Tuning a minibinder against an N-acetyltransferase domain

A methionine offers a flexible, oily foothold on the surface of this target, an N-acetyltransferase domain-containing protein. Beside it runs a loop carrying a tyrosine, a glutamate and an aspartate, so a binder meets hydrophobic and acidic surfaces side by side.

The target sequence: MVVALQRVPESEKEILRNLYALYLHDLSKFTANIKIGADGFFEYEDLHMLWKNDGITPYFIKMNHSIVGFLLLLERPFLKKENDFGINDIFILNQYKGKGIGKQVIENLLEEKRGQYFVIELIKNVPAVTFWKKVYRELNIKFDERKQIIDDEECLVQTFKI

The starting design, an 85-residue helical minibinder: SDEEIVDEMFERAGLSPGFAFLFAVYNYMKPSQKQRIIEIARAGGDPREAARELAEEVAKQLKLSKRGREKLEKLILRVVKRLRQ

Computed backbone of the complex, before any changes:
Amino acid sequence: MVVALQRVPESEKEILRNLYALYLHDLSKFTANIKIGADGFFEYEDLHMLWKNDGITPYFIKMNHSIVGFLLLLERPFLKKENDFGINDIFILNQYKGKGIGKQVIENLLEEKRGQYFVIELIKNVPAVTFWKKVYRELNIKFDERKQIIDDEECLVQTFKI
Amino acid sequence: SDEEIVDEMFERAGLSPGFAFLFAVYNYMKPSQKQRIIEIARAGGDPREAARELAEEVAKQLKLSKRGREKLEKLILRVVKRLRQ
Repeated sequence: MVVALQRVPESEKEILRNLYALYLHDLSKFTANIKIGADGFFEYEDLHMLWKNDGITPYFIKMNHSIVGFLLLLERPFLKKENDFGINDIFILNQYKGKGIGKQVIENLLEEKRGQYFVIELIKNVPAVTFWKKVYRELNIKFDERKQIIDDEECLVQTFKI
Repeated sequence: SDEEIVDEMFERAGLSPGFAFLFAVYNYMKPSQKQRIIEIARAGGDPREAARELAEEVAKQLKLSKRGREKLEKLILRVVKRLRQ
């Protein structure tokens, strides 16, 4: 069983848009700031902007050539301050959750891209907070954690160095 | 500095799940447009028309959706409010 990251080319933007709609629906359980669009979809506004910046990289998460989720990585030169990387979003399709795929993806990423990282979670998103705490524990990652209000939502901002 | 506050607030807003496009937008704004946020704050009074005009200008330049422009406008107003504190 092979878990891999594949860059999402702009030509496959609509596949990513569909995955974001599912992810945003899941997140809407935890924040009123995510609302369905007039066309009945949870839409990531201005998704095209992701391909206009160096250092913003959407990846498909693939298992045996099948798309099972996505990851949005922020890095230099997009990031300009103390952090080298940010894992902005990670989403695994429900049928593939609980199989260790998310942890394997993160472990592979951290082995290849060393530096200072940040991760942000909505505090109310207990599944995401639990996932990251388990990753940090199992990979022996020491991290700093601060509460911060971002766009009127209480978040955890976690930072660590690899 | 006022410039550091603007940078920080756009970075923070772009870190919300599904909102990274706002930080991408900020990276493409012209220096004069970024400075204009500070000028709106310094002018005093009701910033809404000036913030809307700036958001519309940037949205046309970057071909943003209506919702993307509205989020940018709201963020500009929050930055202006912070700068006035």

All structures and binding effects here are computed rather than measured, and may be mistaken. Each candidate is built on the running best and compared with it. Changes are always to binder residues, and the partners they touch belong to the target.

What happens with Glu8Asp and Phe21Trp, where the first helix's Glu8 grazes Lys81 and the second helix's Phe21 rests on Asp46? Predicted binding is far stronger, and this becomes the running best. Asp8 forms a salt bridge with Lys81, while Trp21 lies along Tyr44, Glu45 and Asp46 and makes a backbone hydrogen bond to Tyr44. The larger ring plausibly covers the loop better, though either change could contribute.

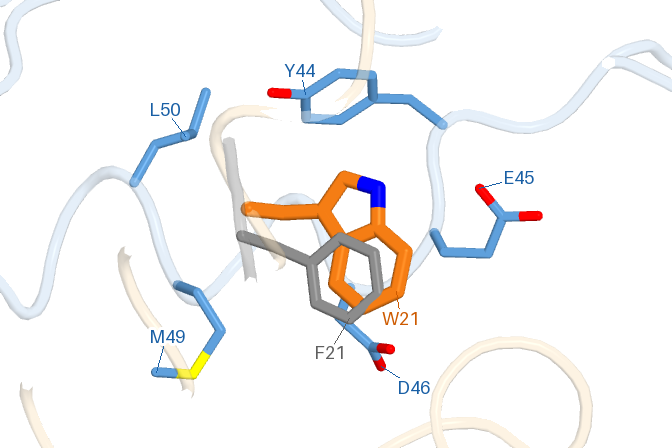
Phe21Trp beside target Tyr44, Glu45 and Asp46, with the old side chain gray, the new one orange and target residues blue. The close-ups each come from a single predicted structure, whose polar contacts are dashed; only those that persist from model to model count as bonds in the text.

How do Leu64His and Arg78Ala fare, given that Leu64, in a loop, sits against Asp46 and Met49, and Arg78, in the fifth helix, pairs with Asp151? The candidate ranks far worse. His64 only skims Asp46, and Ala78 has no lasting partner. Losing the hydrophobic contact, the salt bridge or both could account for the drop.

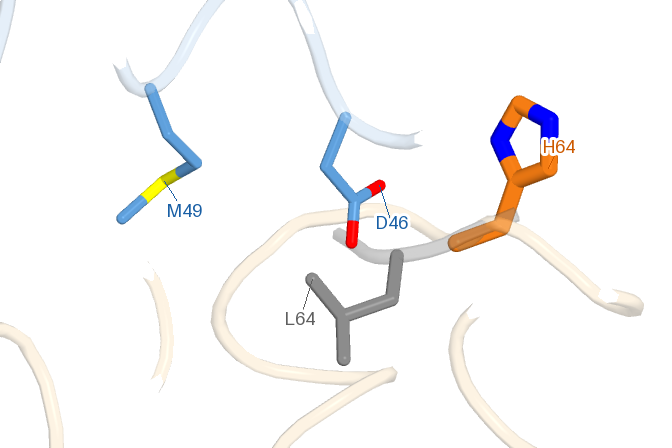
Leu64His with target Asp46 and Met49.

What about Glu11Gln and Phe23Met, where Glu11 has a salt bridge to Lys81 and Phe23 leans on Phe78? Computed binding goes down. Met23 still meets Phe78, but Gln11 hardly reaches Lys81, and binder Ala24 slips off Phe78. The missing charge pair is a reasonable suspect, although the two changes are not separated.

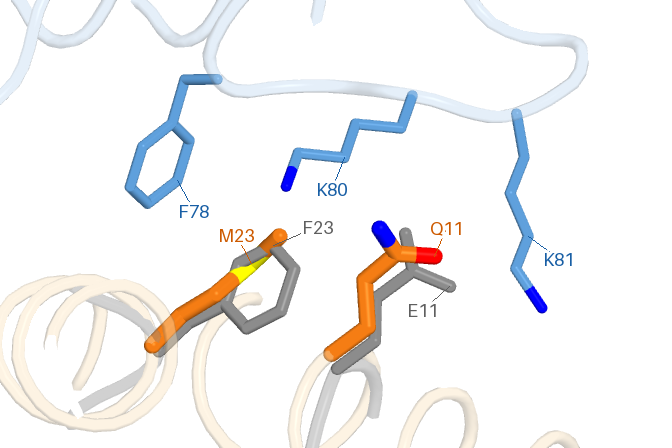
Glu11Gln and Phe23Met with target Phe78, Lys80 and Lys81.

What does Leu15Arg do in the first helix, where leucine touches Phe118 and its backbone hydrogen bonds to Asn88? It is predicted to boost binding, and Arg15 joins the running best. Arginine spans Phe118 and Ile120, suggesting that its long hydrocarbon stem makes useful hydrophobic contact. The gain comes despite losing that backbone bond and the salt bridge from binder Asp8.

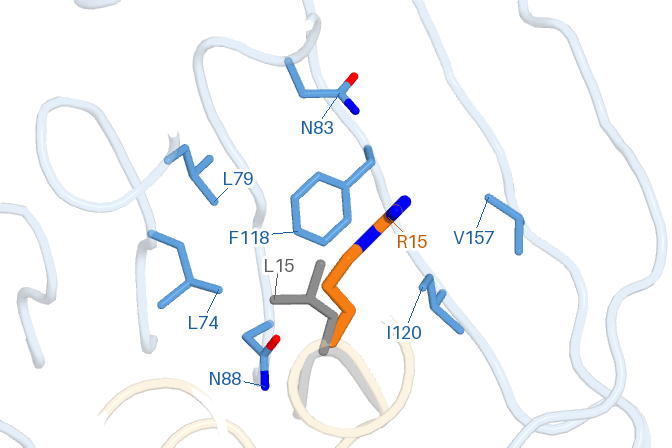
Leu15Arg with target Asn88, Phe118 and Ile120.

How does the binder take Lys63Arg and Leu64Arg, with Lys63 at the fringe of Asp46 and His48, and Leu64 against Asp46 and Met49? It ranks far worse. No reliable bound arrangement emerges, so there are no new contacts to read. One possibility is that a charged group is a poor substitute for leucine beside the methionine.

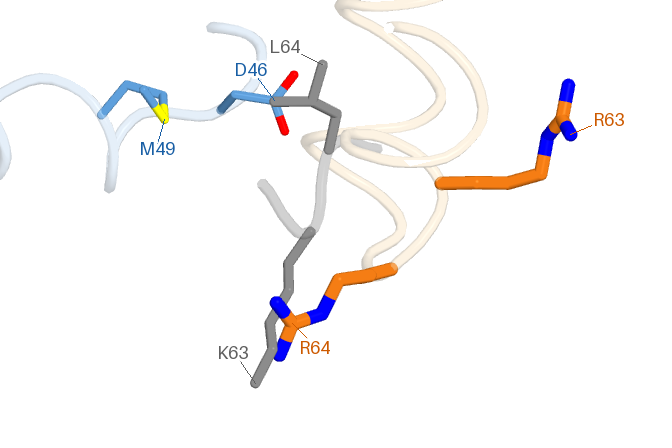
Lys63Arg and Leu64Arg, overlaid on the earlier design's pose, with target Asp46 and Met49.

What follows from Asp7Glu and Gly18Asp, when Asp7 just brushes Lys81 and Gly18, in a loop, makes a backbone hydrogen bond to Asp89? Predicted binding is much weaker. Glu7 stays peripheral, while Asp18 loses the bond and lies loosely near Leu24, Ile34 and Tyr44. A side chain here may disturb the backbone's close approach, and an acidic one could also be repelled by Asp89.

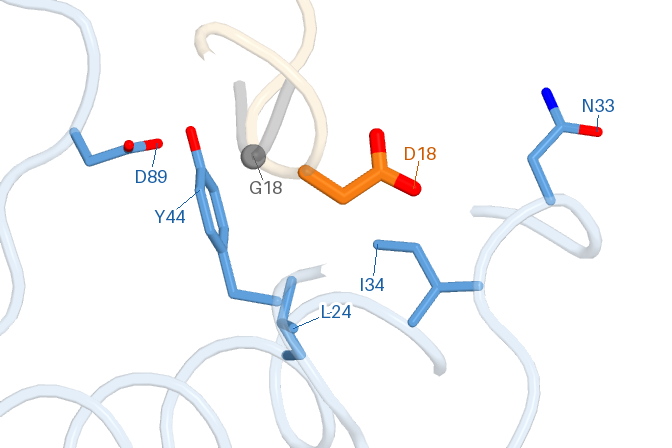
Gly18Asp with target Leu24, Ile34, Tyr44 and Asp89.

Where do Asp8Asn and Leu64Lys lead, with Asp8 now only lightly touching Lys81 and Leu64 covering Asp46 and Met49? Computed binding falls sharply. Asn8 hydrogen bonds to Lys81 and Lys64 forms a salt bridge with Asp46, but its Met49 contact disappears, as does the salt bridge from binder Glu11. A new charge pair apparently cannot repay these losses.

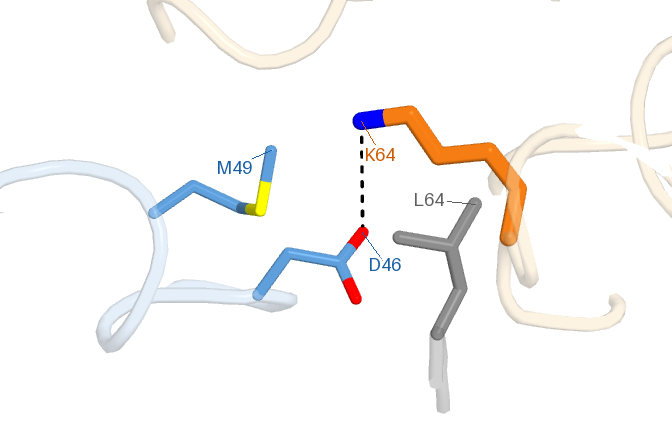
Leu64Lys with target Asp46 and Met49.

What is the effect of Ser65Tyr, at a loop serine that hydrogen bonds to Asp46 through both backbone and side chain? The candidate is predicted to bind more weakly. Tyr65 keeps only the backbone bond. Tyrosine also has a hydroxyl, but probably holds it too far out to serve the same aspartate.

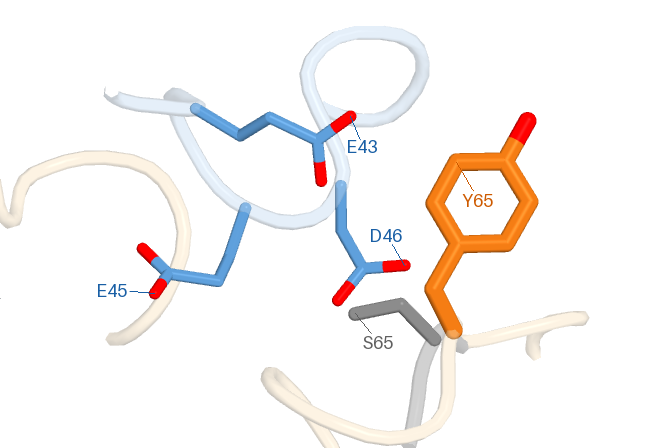
Ser65Tyr with target Glu43, Glu45 and Asp46.

How about Leu64Phe and Lys71Asn, replacing the leucine on Asp46 and Met49 and a fifth-helix lysine that lies against Glu45 and bonds to the backbone of Asn33? This pair ranks far worse. Phe64 retains both partners, whereas the shorter Asn71 loses Asn33 and scarcely meets Glu45. That points toward the lysine's reach, though the ring could also fit less well than leucine.

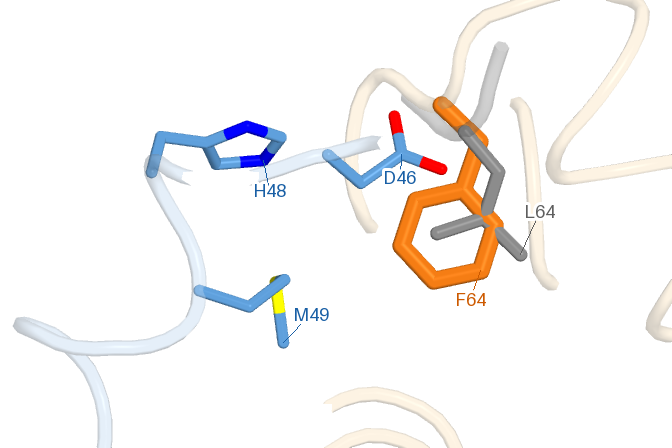
Leu64Phe with target Asp46, His48 and Met49.

What comes of Lys60Glu, a charge reversal at a fourth-helix position with no persistent target contact? Predicted binding is about the same, and the running best keeps its lysine. Glu60 finds no partner either, which probably explains the indifference.

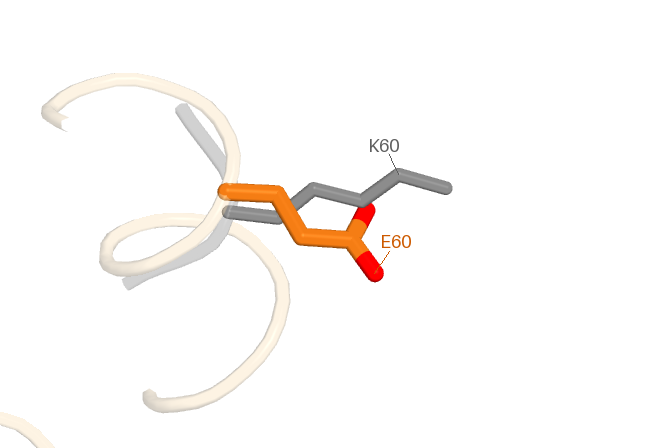
Lys60Glu, with no target residue near enough to draw.

What happens with Val25Leu and Ser65Met, where the second helix's Val25 sits on Met49 and Ser65 holds Asp46? Together they are predicted to diminish binding greatly. Leu25, though larger, makes only glancing contact with Met49, and Met65 keeps just the backbone bond to Asp46. The missing serine hydroxyl may again matter, compounded by a poorer fit at the methionine.

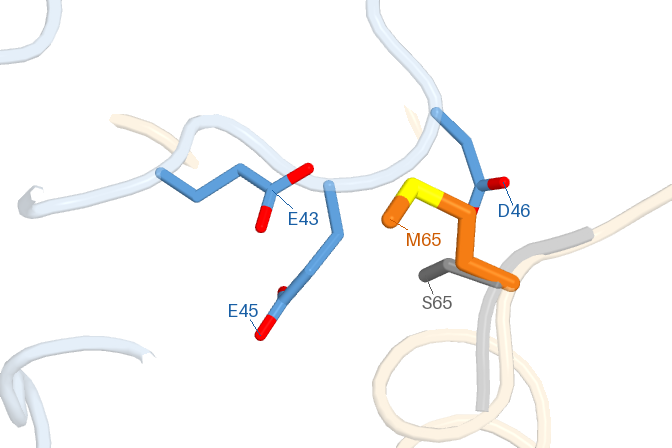
Ser65Met with target Glu43, Glu45 and Asp46.

How do Trp21Tyr and Leu64His compare with a tryptophan spanning Tyr44 to Asp46 and a leucine on Asp46 and Met49? The candidate ranks far worse. Tyr21 stays on Tyr44 and adds a hydrogen bond to Glu45, while His64 bonds to Asp46 but leaves Met49. These polar gains seem a poor trade for hydrophobic coverage, perhaps because water already satisfies exposed acids well.

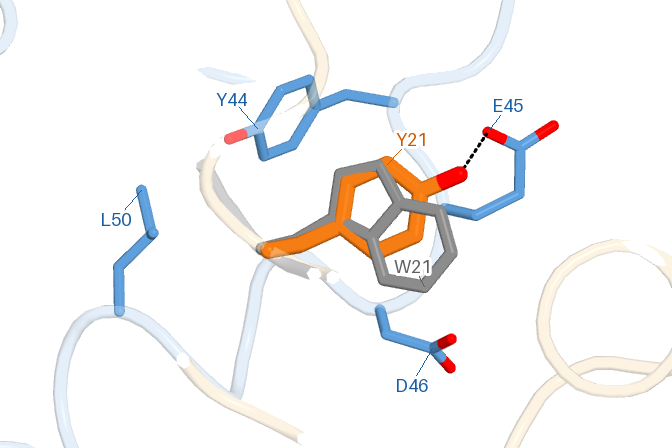
Trp21Tyr with target Tyr44, Glu45 and Asp46.

What does Phe23Arg do, now that the phenylalanine lies against Phe78 and Leu79? Computed binding goes down. Arg23 keeps Phe78, loses Leu79 and brings its positive charge close to target Lys80. Repulsion between like charges is a likely cost.

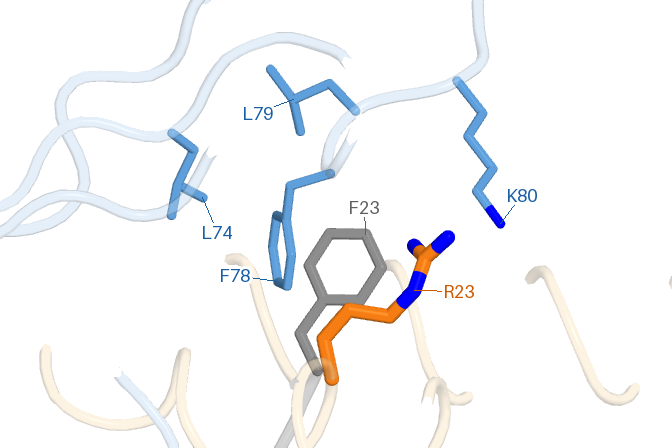
Phe23Arg with target Phe78, Leu79 and Lys80.

And Phe23Gln with Tyr28Lys, replacing that same ring and a second-helix tyrosine that touches Met49, Lys52 and Asn53 and bonds to the Lys52 backbone? This candidate is predicted to bind far more tightly and becomes the running best. Gln23 still meets Phe78, and Lys28 preserves the Met49 and Lys52 contacts. Binder Ala24 gains a backbone hydrogen bond to Asn53, and Asp8 regains its salt bridge. Slimmer side chains may let the helix settle better, but neither change can be credited alone.

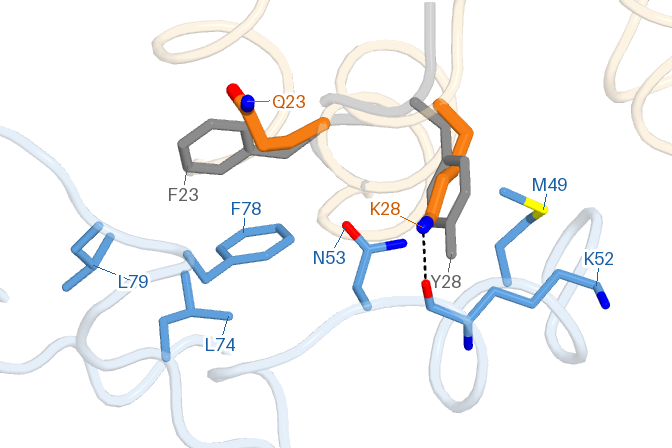
Phe23Gln and Tyr28Lys with target Met49, Lys52, Asn53 and Phe78.

What results from Ala24Ile, where alanine sits against Met49 and Phe78 with its backbone bonded to Asn53? Predicted binding is far weaker. Isoleucine reaches additional residues, including Leu50 and Ile56, yet the backbone bond vanishes, along with hydrogen bonds from binder Asn27 to Asn53 and from binder Leu62 to His48. The extra bulk probably props the helix away from its seat.

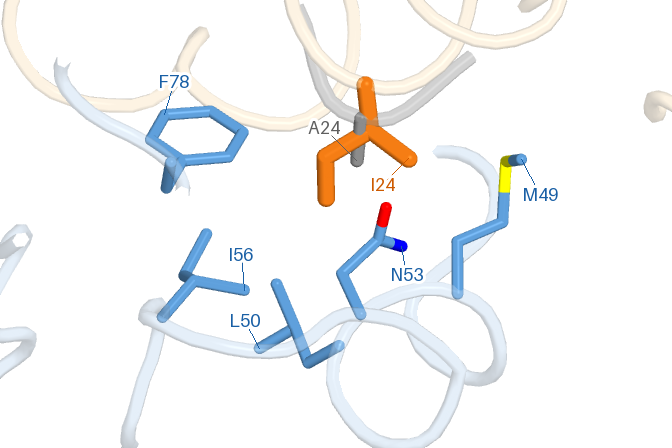
Ala24Ile with target Met49, Leu50, Asn53, Ile56 and Phe78.

How does Gly18Tyr fare, at the glycine whose backbone bonds to Asp89? It ranks far worse. The ring finds Leu27, Ile34 and Leu122, but the Asp89 bond is gone and binder Phe19 loses Asn33 and Ile34. Making room for a side chain appears to displace the loop.

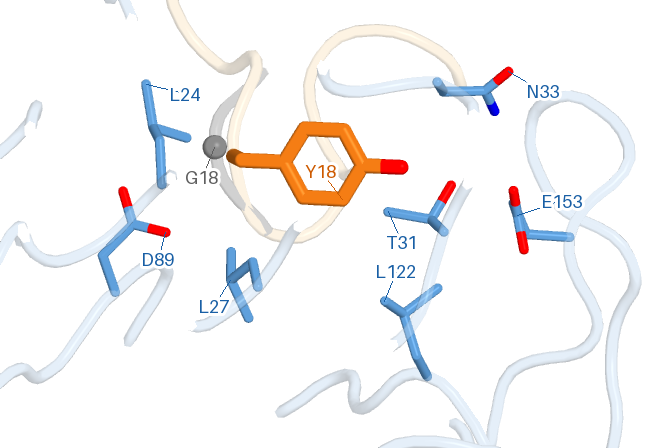
Gly18Tyr with target Leu27, Asn33, Asp89 and Leu122.

What of Gly18Trp and Phe19Tyr, with Gly18 bonded to Asp89 and Phe19 resting on Asn33 and Ile34? Computed binding drops steeply. Trp18 contacts Thr31, Ile34, Leu122 and Glu153 but lacks the Asp89 bond, and Tyr19 shifts to Asp151. As with aspartate and tyrosine at position 18, the loop seems unable to keep the arrangement glycine allows.

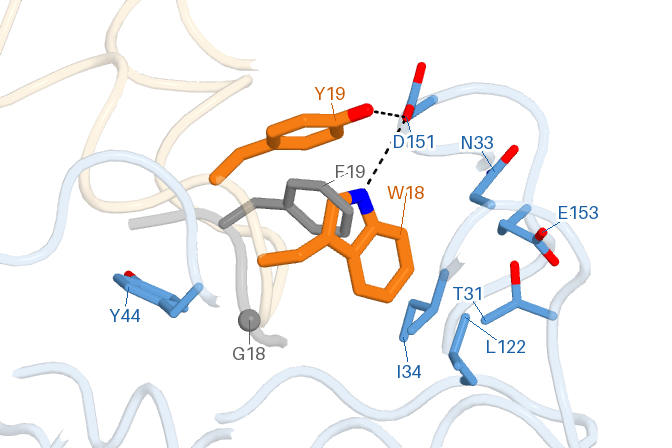
Gly18Trp and Phe19Tyr with target Thr31, Ile34, Leu122, Asp151 and Glu153.

The best design overall carries Glu8Asp, Leu15Arg, Phe21Trp, Phe23Gln and Tyr28Lys. It ranks far better than the start, and its interface is predicted with confidence.

Its sequence: SDEEIVDDMFERAGRSPGFAWLQAVYNKMKPSQKQRIIEIARAGGDPREAARELAEEVAKQLKLSKRGREKLEKLILRVVKRLRQ

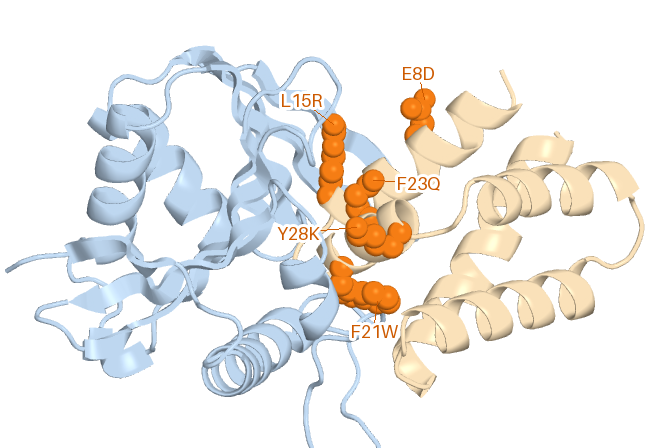
The final complex, with the target pale blue, the binder pale orange and side chains that differ from the start as orange spheres.

The predictions favor a binder that covers the target's stretch from Tyr44 to Met49 with a broad tryptophan at position 21, valine at 25 and leucine at 64, while serine at 65 hydrogen bonds to Asp46. Every candidate replacing Leu64 ranks far worse, though each also carries another change. Glutamine at 23 and lysine at 28 are favored as a pair over the original aromatics, and a long arginine at 15 suits target Phe118 and Ile120.

Around these contacts, the favored design matches charges: binder Asp8 and Glu11 face Lys81, Arg67 and Lys71 lie by Glu45, and Arg78 meets Asp151 and Asp152. The predictions argue against positive charge at binder position 23 and against giving up position 64's contact with Met49 for a polar bond. They also favor keeping binder Gly18 and Ala24 small, since larger side chains there reach new target residues but lose the backbone hydrogen bonds that appear to seat the binder.